# Designing a minibinder against an imm11 family protein

The target was an imm11 family protein from an unclassified Snodgrassella, possibly a single domain of it. The binder was a 63-residue miniprotein.

Target sequence: SFDFYRCCGFIVISPRLATLLSSYKDFLKDVQLLDANVVINGQNHSGFKALNILRMLSCIDVDKSDSEPLLANLPDSPLWFTKIVFKQNIVEDFCMARCQESEEHIVMSDKLRQFFIENNIKGIDL

Starting binder: MDKVSYPREDEDGEIFIVEIERIDEKTIQITIIASSSSSSSSVSSFLKKLFRDDIIYLLPERR

Co-folded model of the target and the binder:
Amino acid sequence: SFDFYRCCGFIVISPRLATLLSSYKDFLKDVQLLDANVVINGQNHSGFKALNILRMLSCIDVDKSDSEPLLANLPDSPLWFTKIVFKQNIVEDFCMARCQESEEHIVMSDKLRQFFIENNIKGIDL
Amino acid sequence: MDKVSYPREDEDGEIFIVEIERIDEKTIQITIIASSSSSSSSVSSFLKKLFRDDIIYLLPERR
């Protein structure tokens, strides 16, 4: 079974990962853990959490990245990136954040990545 | 209170309905309703079916 589920624009985590993260103070500065009531064909399953990522980080260098509006005549349409270049000197401490330039893109710190590896977290490629 | 509902298709072509609802400031509810009388599956099995070709860029932090 997995610990980390990416579900169509939101993230659900297993009870195991929720327990691990509930005591990770730096993570909780960036992310709120929401109770996730999972109901399958009328049966309730407890212990799951959803991630509400509160941190926004300006981290994509749009000028150096390759992106296009999805529709050429709609300049407000979502950008489609074929190449992402991150800004070089991000000094802000973070564990997990959404990119201010494109909110569907989520970045993790190397510290959080190491934490996931050390705890054998399943469901995410690191 | 926001509620989103959409159909999903499993690997066998069976349709199931996913409803996501914000119950309050600290709680969401994820309701999965199978469209057929398939055998019950584990929670992990259904949650993995939600995890499809979603593109979440989990990019390593650099500095």

The site centered on the target's D35–N41 stretch, which paired with the binder's third strand. Beside it, target F2, Y5, C7, I40 and F48 met the binder's helix, C8 and F10 touched its sheet, and the binder's tail reached toward I106 and M108.

All structures and binding effects here were computed, and none was tested by experiment. Each step mutated the reference, meaning the best design up to that point.

## Step 1: K26→N, I33→N, D54→E

These mutations left predicted binding about level and were not kept. Binder loop residue 26 still bonded to target D35 through its backbone, and strand residue 33 still only grazed target N41. The longer E54 traded aspartate's contacts with target C8 for a salt bridge, packing and a backbone hydrogen bond with target R6, to no net benefit.

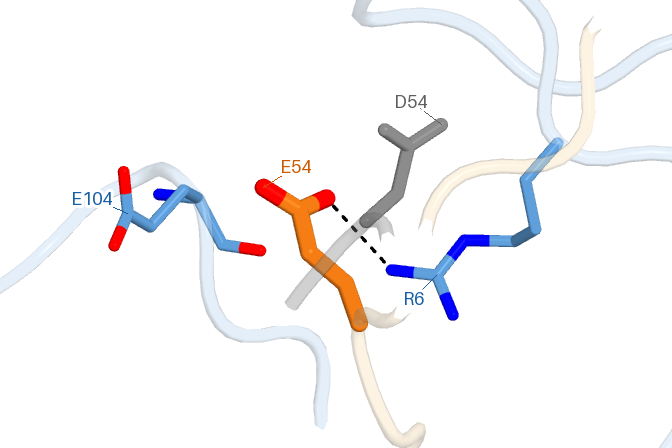
D54→E near target R6 and E104, with the old binder laid onto the new pose; in close-ups, old side chains are gray, new ones orange and target residues blue. Dashes in these pictures mark polar contacts in a single prediction; the text counts only contacts that most of the models share.

## Step 2: Y6→N, I32→T, L47→T, L50→I

This set brought a large predicted loss, with no reliable placement of the binder. In the reference, strand residues Y6 and I32 had rested on target C8 and I40, while helix residues L47 and L50 covered target Y5, F48 and C7. Smaller, more polar side chains probably weakened this hydrophobic face, though no single mutation could be blamed.

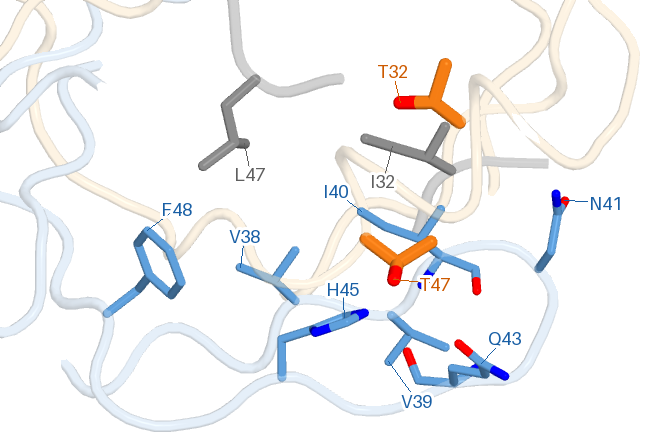
I32→T and L47→T, overlaid on the earlier pose, with target V38–N41, Q43, H45 and F48.

## Step 3: I30→E, F46→I, E61→K, R63→E

Predicted binding suffered a large loss, and the pose became uncertain. Strand residue I30 had lain against target F10 and helix residue F46 against target I40, whereas tail residues 61 and 63 made only glancing contact. Placing a charge beside an aromatic ring was a plausible cost, but it was not tested separately.

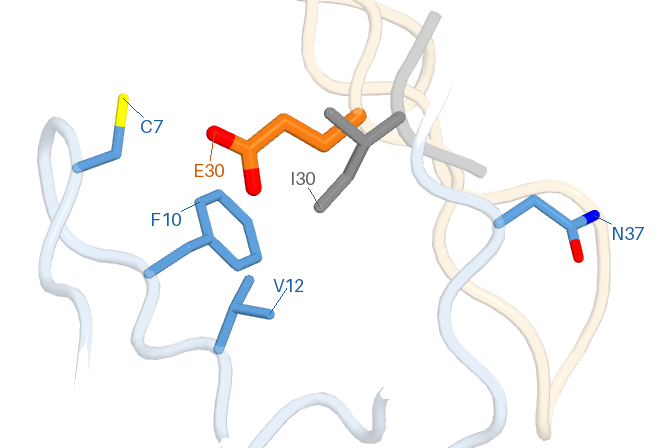
I30→E with target C7, F10, V12 and N37.

## Step 4: I20→V

Trimming this second-strand residue made little predicted difference, and the reference stood. Valine still reached target F10, so the missing carbon appeared dispensable. Elsewhere, binder V18 met target C8 and binder D54 met target I106.

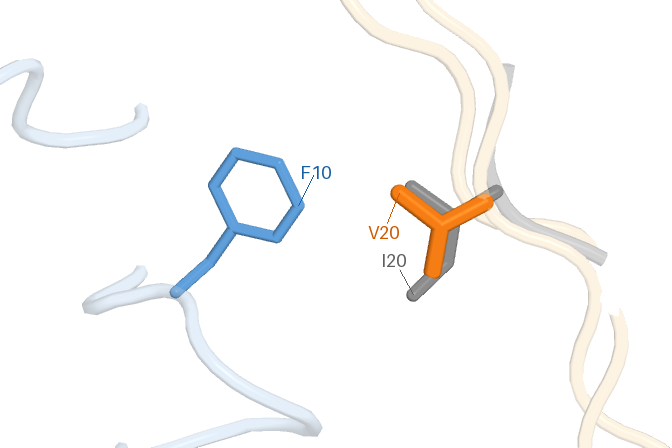
I20→V beside target F10.

## Step 5: Q29→F

The result was a predicted loss. On the pairing strand, glutamine had lain across target N37 and V39. A rigid ring may have suited this partly polar surface less well, but the variant gave no trustworthy pose to confirm that.

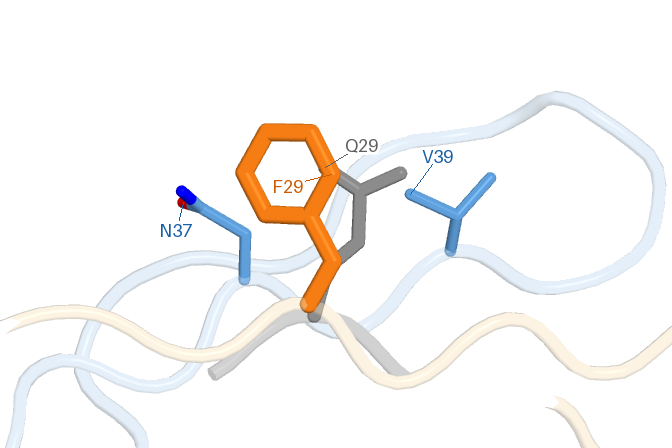
Q29→F with target N37 and V39.

## Step 6: T27→K, V43→L, F51→Y, L59→V

Together these produced a predicted loss and left the binding mode unresolved. Strand residue T27 had contacted target D35, helix residue V43 had fitted among target I40, H45 and F48, and loop residues F51 and L59 had touched target F2 and F86, respectively. Leucine might have crowded V43's niche, but the cause remained open.

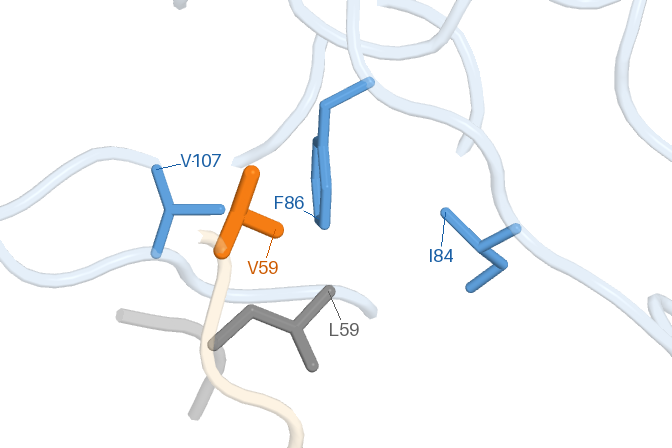
L59→V, overlaid on the earlier pose, with target I84, F86 and V107.

## Step 7: R8→E

This charge reversal was neutral in the prediction and was dropped. Neither side chain at this first-strand position held a consistent contact with the target, which probably explained the tolerance. Binder I30 lost its packing on target F10 in this model without an evident penalty.

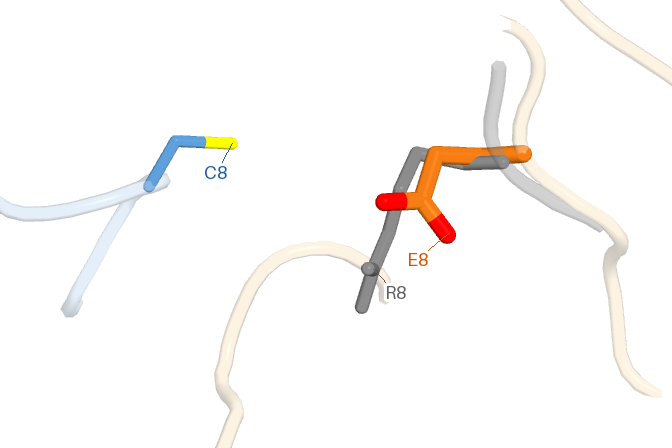
Binder R8→E shown with target C8.

## Step 8: T31→I, F46→Q, L47→F

A large predicted loss followed, and no dependable complex emerged. Strand residue T31 had touched target V39, while helix residues F46 and L47 had covered target I40, Y5 and F48. Making one helix position polar and its neighbor bulkier may have spoiled the fit, although the strand mutation could also have contributed.

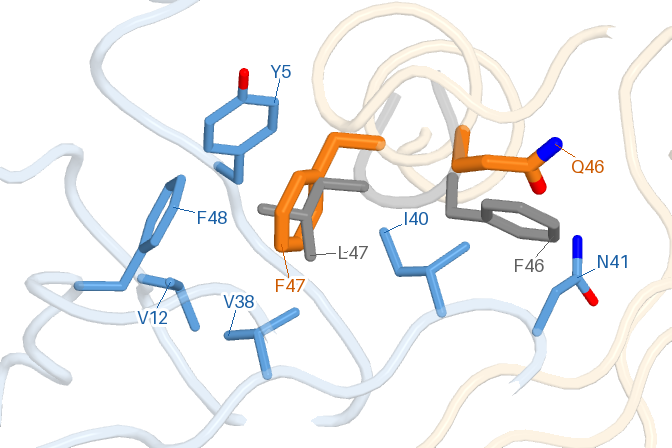
L47→F and F46→Q with target Y5, V12, V38, I40, N41 and F48.

## Step 9: K26→N, A34→T, S37→G

The trio gave a predicted gain and became the reference. At the end of the pairing strand, T34 kept alanine's backbone bond to target N41 and added packing and another hydrogen bond, as suits a small hydroxyl side chain beside an amide. In the following loop, G37 came close to N41 and S38 bonded to it through the backbone. Binder N26 retained its bond to target D35, while binder T31 left target V39. Better engagement of N41 was a likely explanation, though no mutation was isolated.

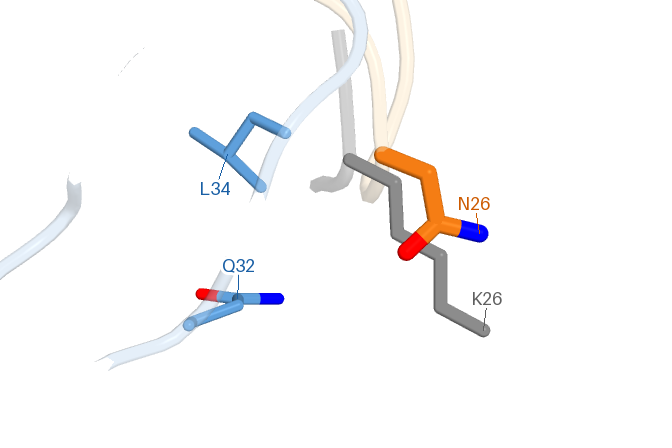
K26→N with target Q32 and L34.

## Step 10: I33→F, L50→W, I55→L, L59→V

This combination registered a predicted loss. On the helix, W50 extended leucine's contact with target C7 to F10. In the tail, V59 settled on target I90 and V107, where leucine had only brushed F86 and M108. Binder residues 33 and 55 stayed peripheral. The contacts did not explain the loss, since packing appeared to increase.

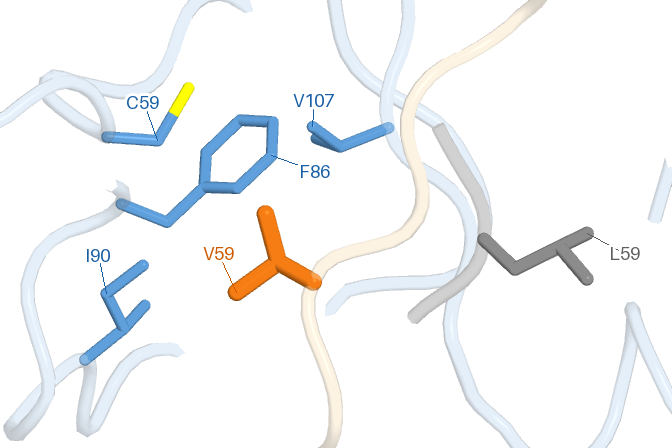
L59→V with target C59, F86, I90 and V107, the old binder laid onto the new pose.

## Step 11: L58→G

Removing this tail side chain had no clear predicted effect, so the reference was retained. Leucine had merely skimmed target M108, and glycine was similarly loose. Binder D54 gained contacts, including a salt bridge to target R98, without improving the outcome.

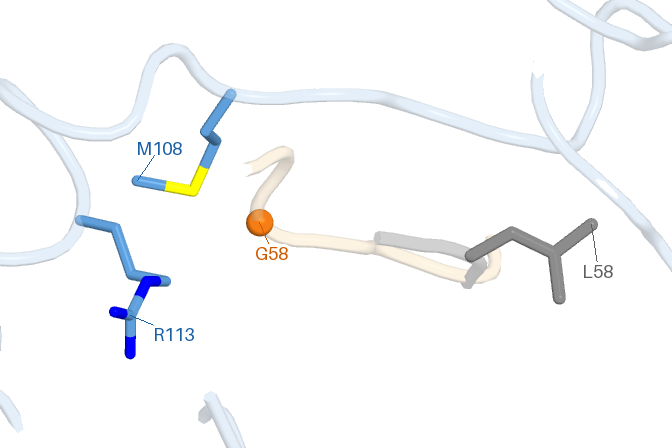
L58→G with target M108 and R113, the old binder laid onto the new pose.

## Step 12: F51→E

This single mutation yielded a predicted gain and was carried forward. Just past the helix, phenylalanine had lain against target R6, C7 and C8. Glutamate instead packed along target Y5 and R6 and hydrogen-bonded to the R6 backbone, which a phenyl ring cannot do.

The pose also shifted. Binder P60 reached target L34, binder I28 left target A36 and A50, and binder S38 lost its bond to target N41. The benefit could have come from the new bond, the repositioning or both.

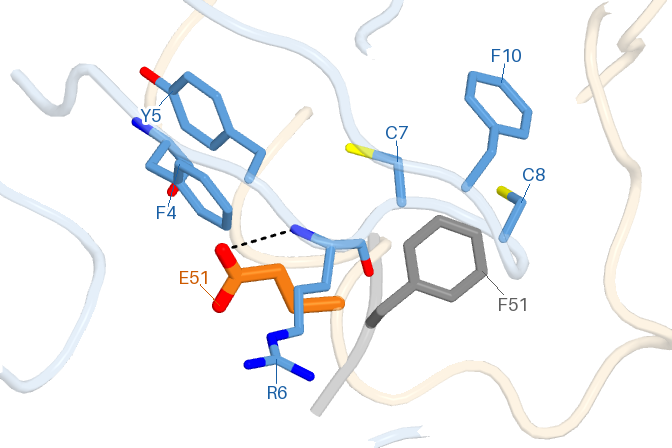
F51→E with target F4, Y5, R6, C7, C8 and F10.

## Step 13: R62→V

Predicted binding was essentially unchanged, and the mutation was set aside. Near the binder's C-terminus, arginine had no lasting partner, and valine only approached target N52 and L54, apparently too lightly to matter.

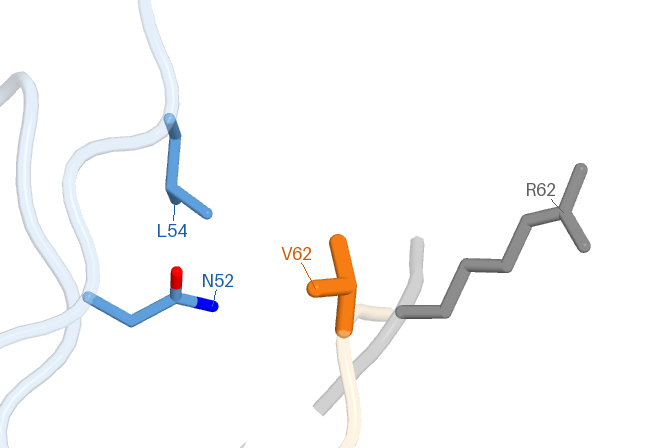
R62→V with target N52 and L54.

## Step 14: I30→A, L47→K, P60→S

These mutations caused a large predicted loss, with no convincing docked structure. Strand residue I30 had packed against target F10, helix residue L47 against target Y5, C7 and F48, and tail residue P60 against target L34. Each replacement was smaller or more polar, so lost hydrophobic packing was a reasonable inference for the set.

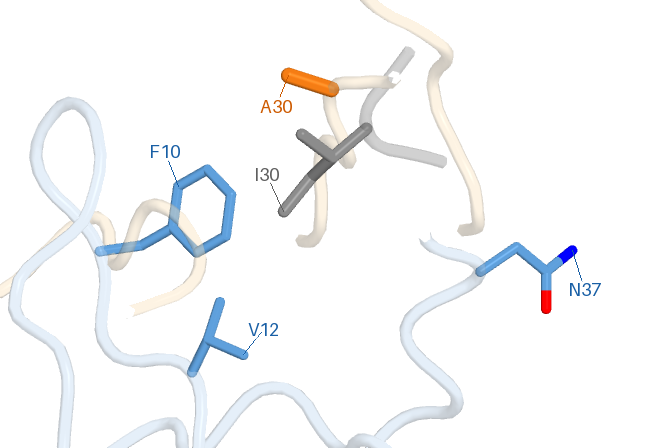
I30→A, overlaid on the earlier pose, with target F10, V12 and N37.

## Step 15: I56→S, L58→G, P60→L, R62→V

Rewriting the tail brought a predicted gain and a new reference. Where I56 had hardly reached target C8, serine hydrogen-bonded to its backbone through both main chain and side chain, and lay against target F10. Binder L60 exchanged proline's contact with target L34 for packing on F10 and N52, plus a backbone bond to N52. Leucine offers a backbone NH that proline lacks.

Elsewhere, binder R22 met target L34 and binder L50 bonded to the target C8 backbone. G58 and V62 made little or no contact and had each been neutral alone, which pointed toward S56 and L60 without separating their contributions.

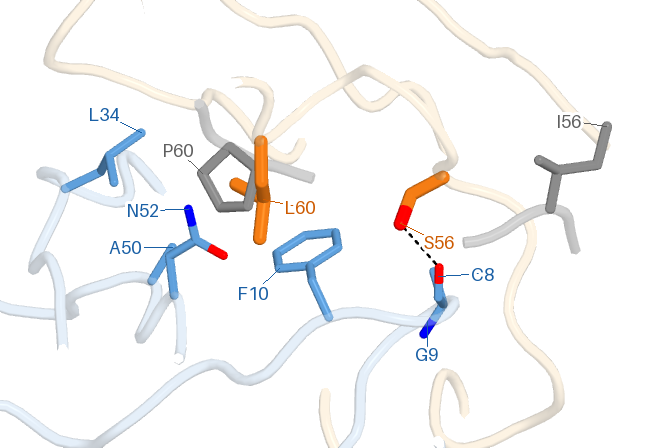
P60→L and I56→S with target C8, G9, F10, L34, A50 and N52.

## Step 16: S38→D, L50→Y, I55→E

The outcome was a large predicted loss, with the binder's position poorly defined. Helix residue L50 and loop residue I55 had packed on target C7 and C8, respectively, and both had bonded to the C8 backbone. Binder S38 had only skirted target N41. Added bulk and charge around the cysteines may have disturbed this close fit.

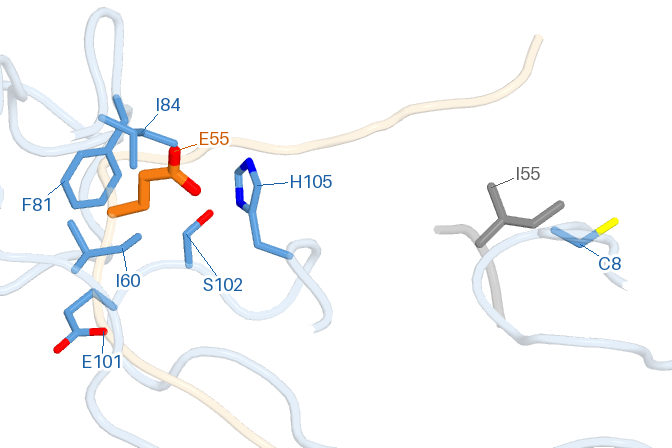
I55→E, overlaid on the earlier pose, with target C8, I60, F81, I84, E101, S102 and H105.

## Step 17: I28→A

One truncation was enough for a large predicted loss and an unsettled pose. I28 had paired with the backbone of target D35 and N37 while its side chain contacted target F10. Alanine can make the same backbone bonds, so the loss suggested that isoleucine's hydrophobic bulk, or its preference for strands, supported the pairing.

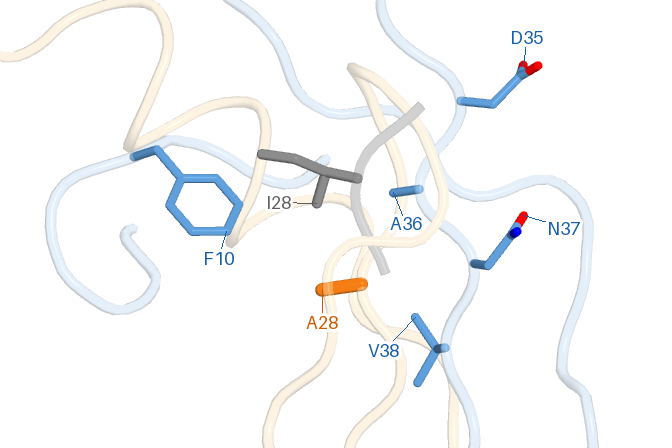
I28→A with target F10, D35, A36, N37 and V38.

## Step 18: Q29→R, I55→M, L60→P

This variant showed a predicted loss. On the strand, R29 preserved the contacts with target N37 and V39. In the tail, M55 moved its backbone bonding from target C8 to G9 and F10, and P60 kept target F10 but lost N52. Binder L47 and L50 both left target C7, and new packing by binder I30 and L59 apparently did not compensate. A displaced tail was a plausible cause.

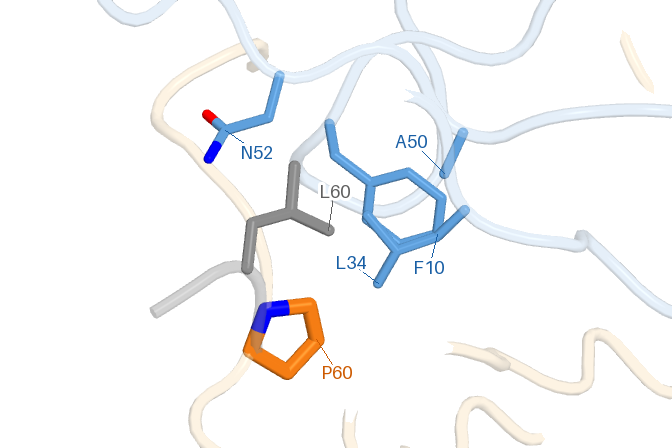
L60→P with target F10, L34, A50 and N52.

## The resulting design and what the target wants

The best design came from step 15 and carried K26→N, A34→T, S37→G, F51→E, I56→S, L58→G, P60→L and R62→V. It showed a large predicted gain over the start, with a confidently modeled interface.

Final binder: MDKVSYPREDEDGEIFIVEIERIDENTIQITIITSSGSSSSSVSSFLKKLERDDISYGLLEVR

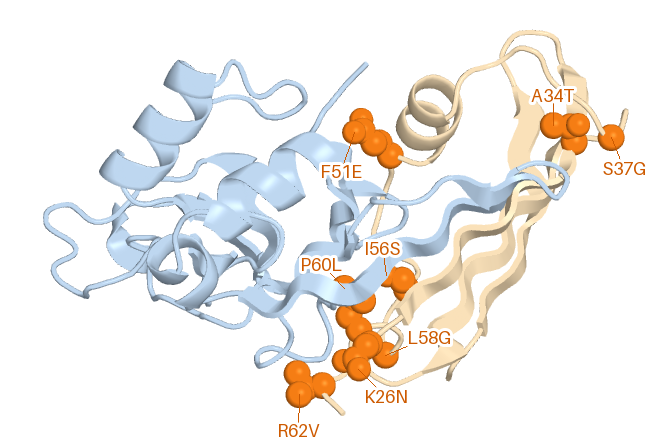
The final complex, with the target pale blue, the binder pale orange and side chains that differ from the start as orange spheres.

The predictions favored a binder strand paired along target D35–N41, with hydrophobic I28 and I30 against target F10 and I32 against target I40. Evidence was most direct for binder I28, and for glutamine over phenylalanine at 29. A small hydrogen-bonding residue such as T34 suited target N41. On the helix, the favored designs kept nonpolar V43, F46, L47 and L50 over target Y5, C7, I40 and F48, although these positions were only tested in combinations.

Beyond the helix, the models preferred polar groups that reached the target's backbone, with binder E51 at target R6 and binder S56 at target C8. Binder I55 added packing on C8, and L60 linked target F10 and N52. Binder positions 8, 58 and 62 tolerated the changes tried, as did valine at 20. The predictions argued against shrinking or charging the hydrophobic anchors, adding an aromatic at 29 or 50, or assuming that an extra salt bridge or more packing would improve binding.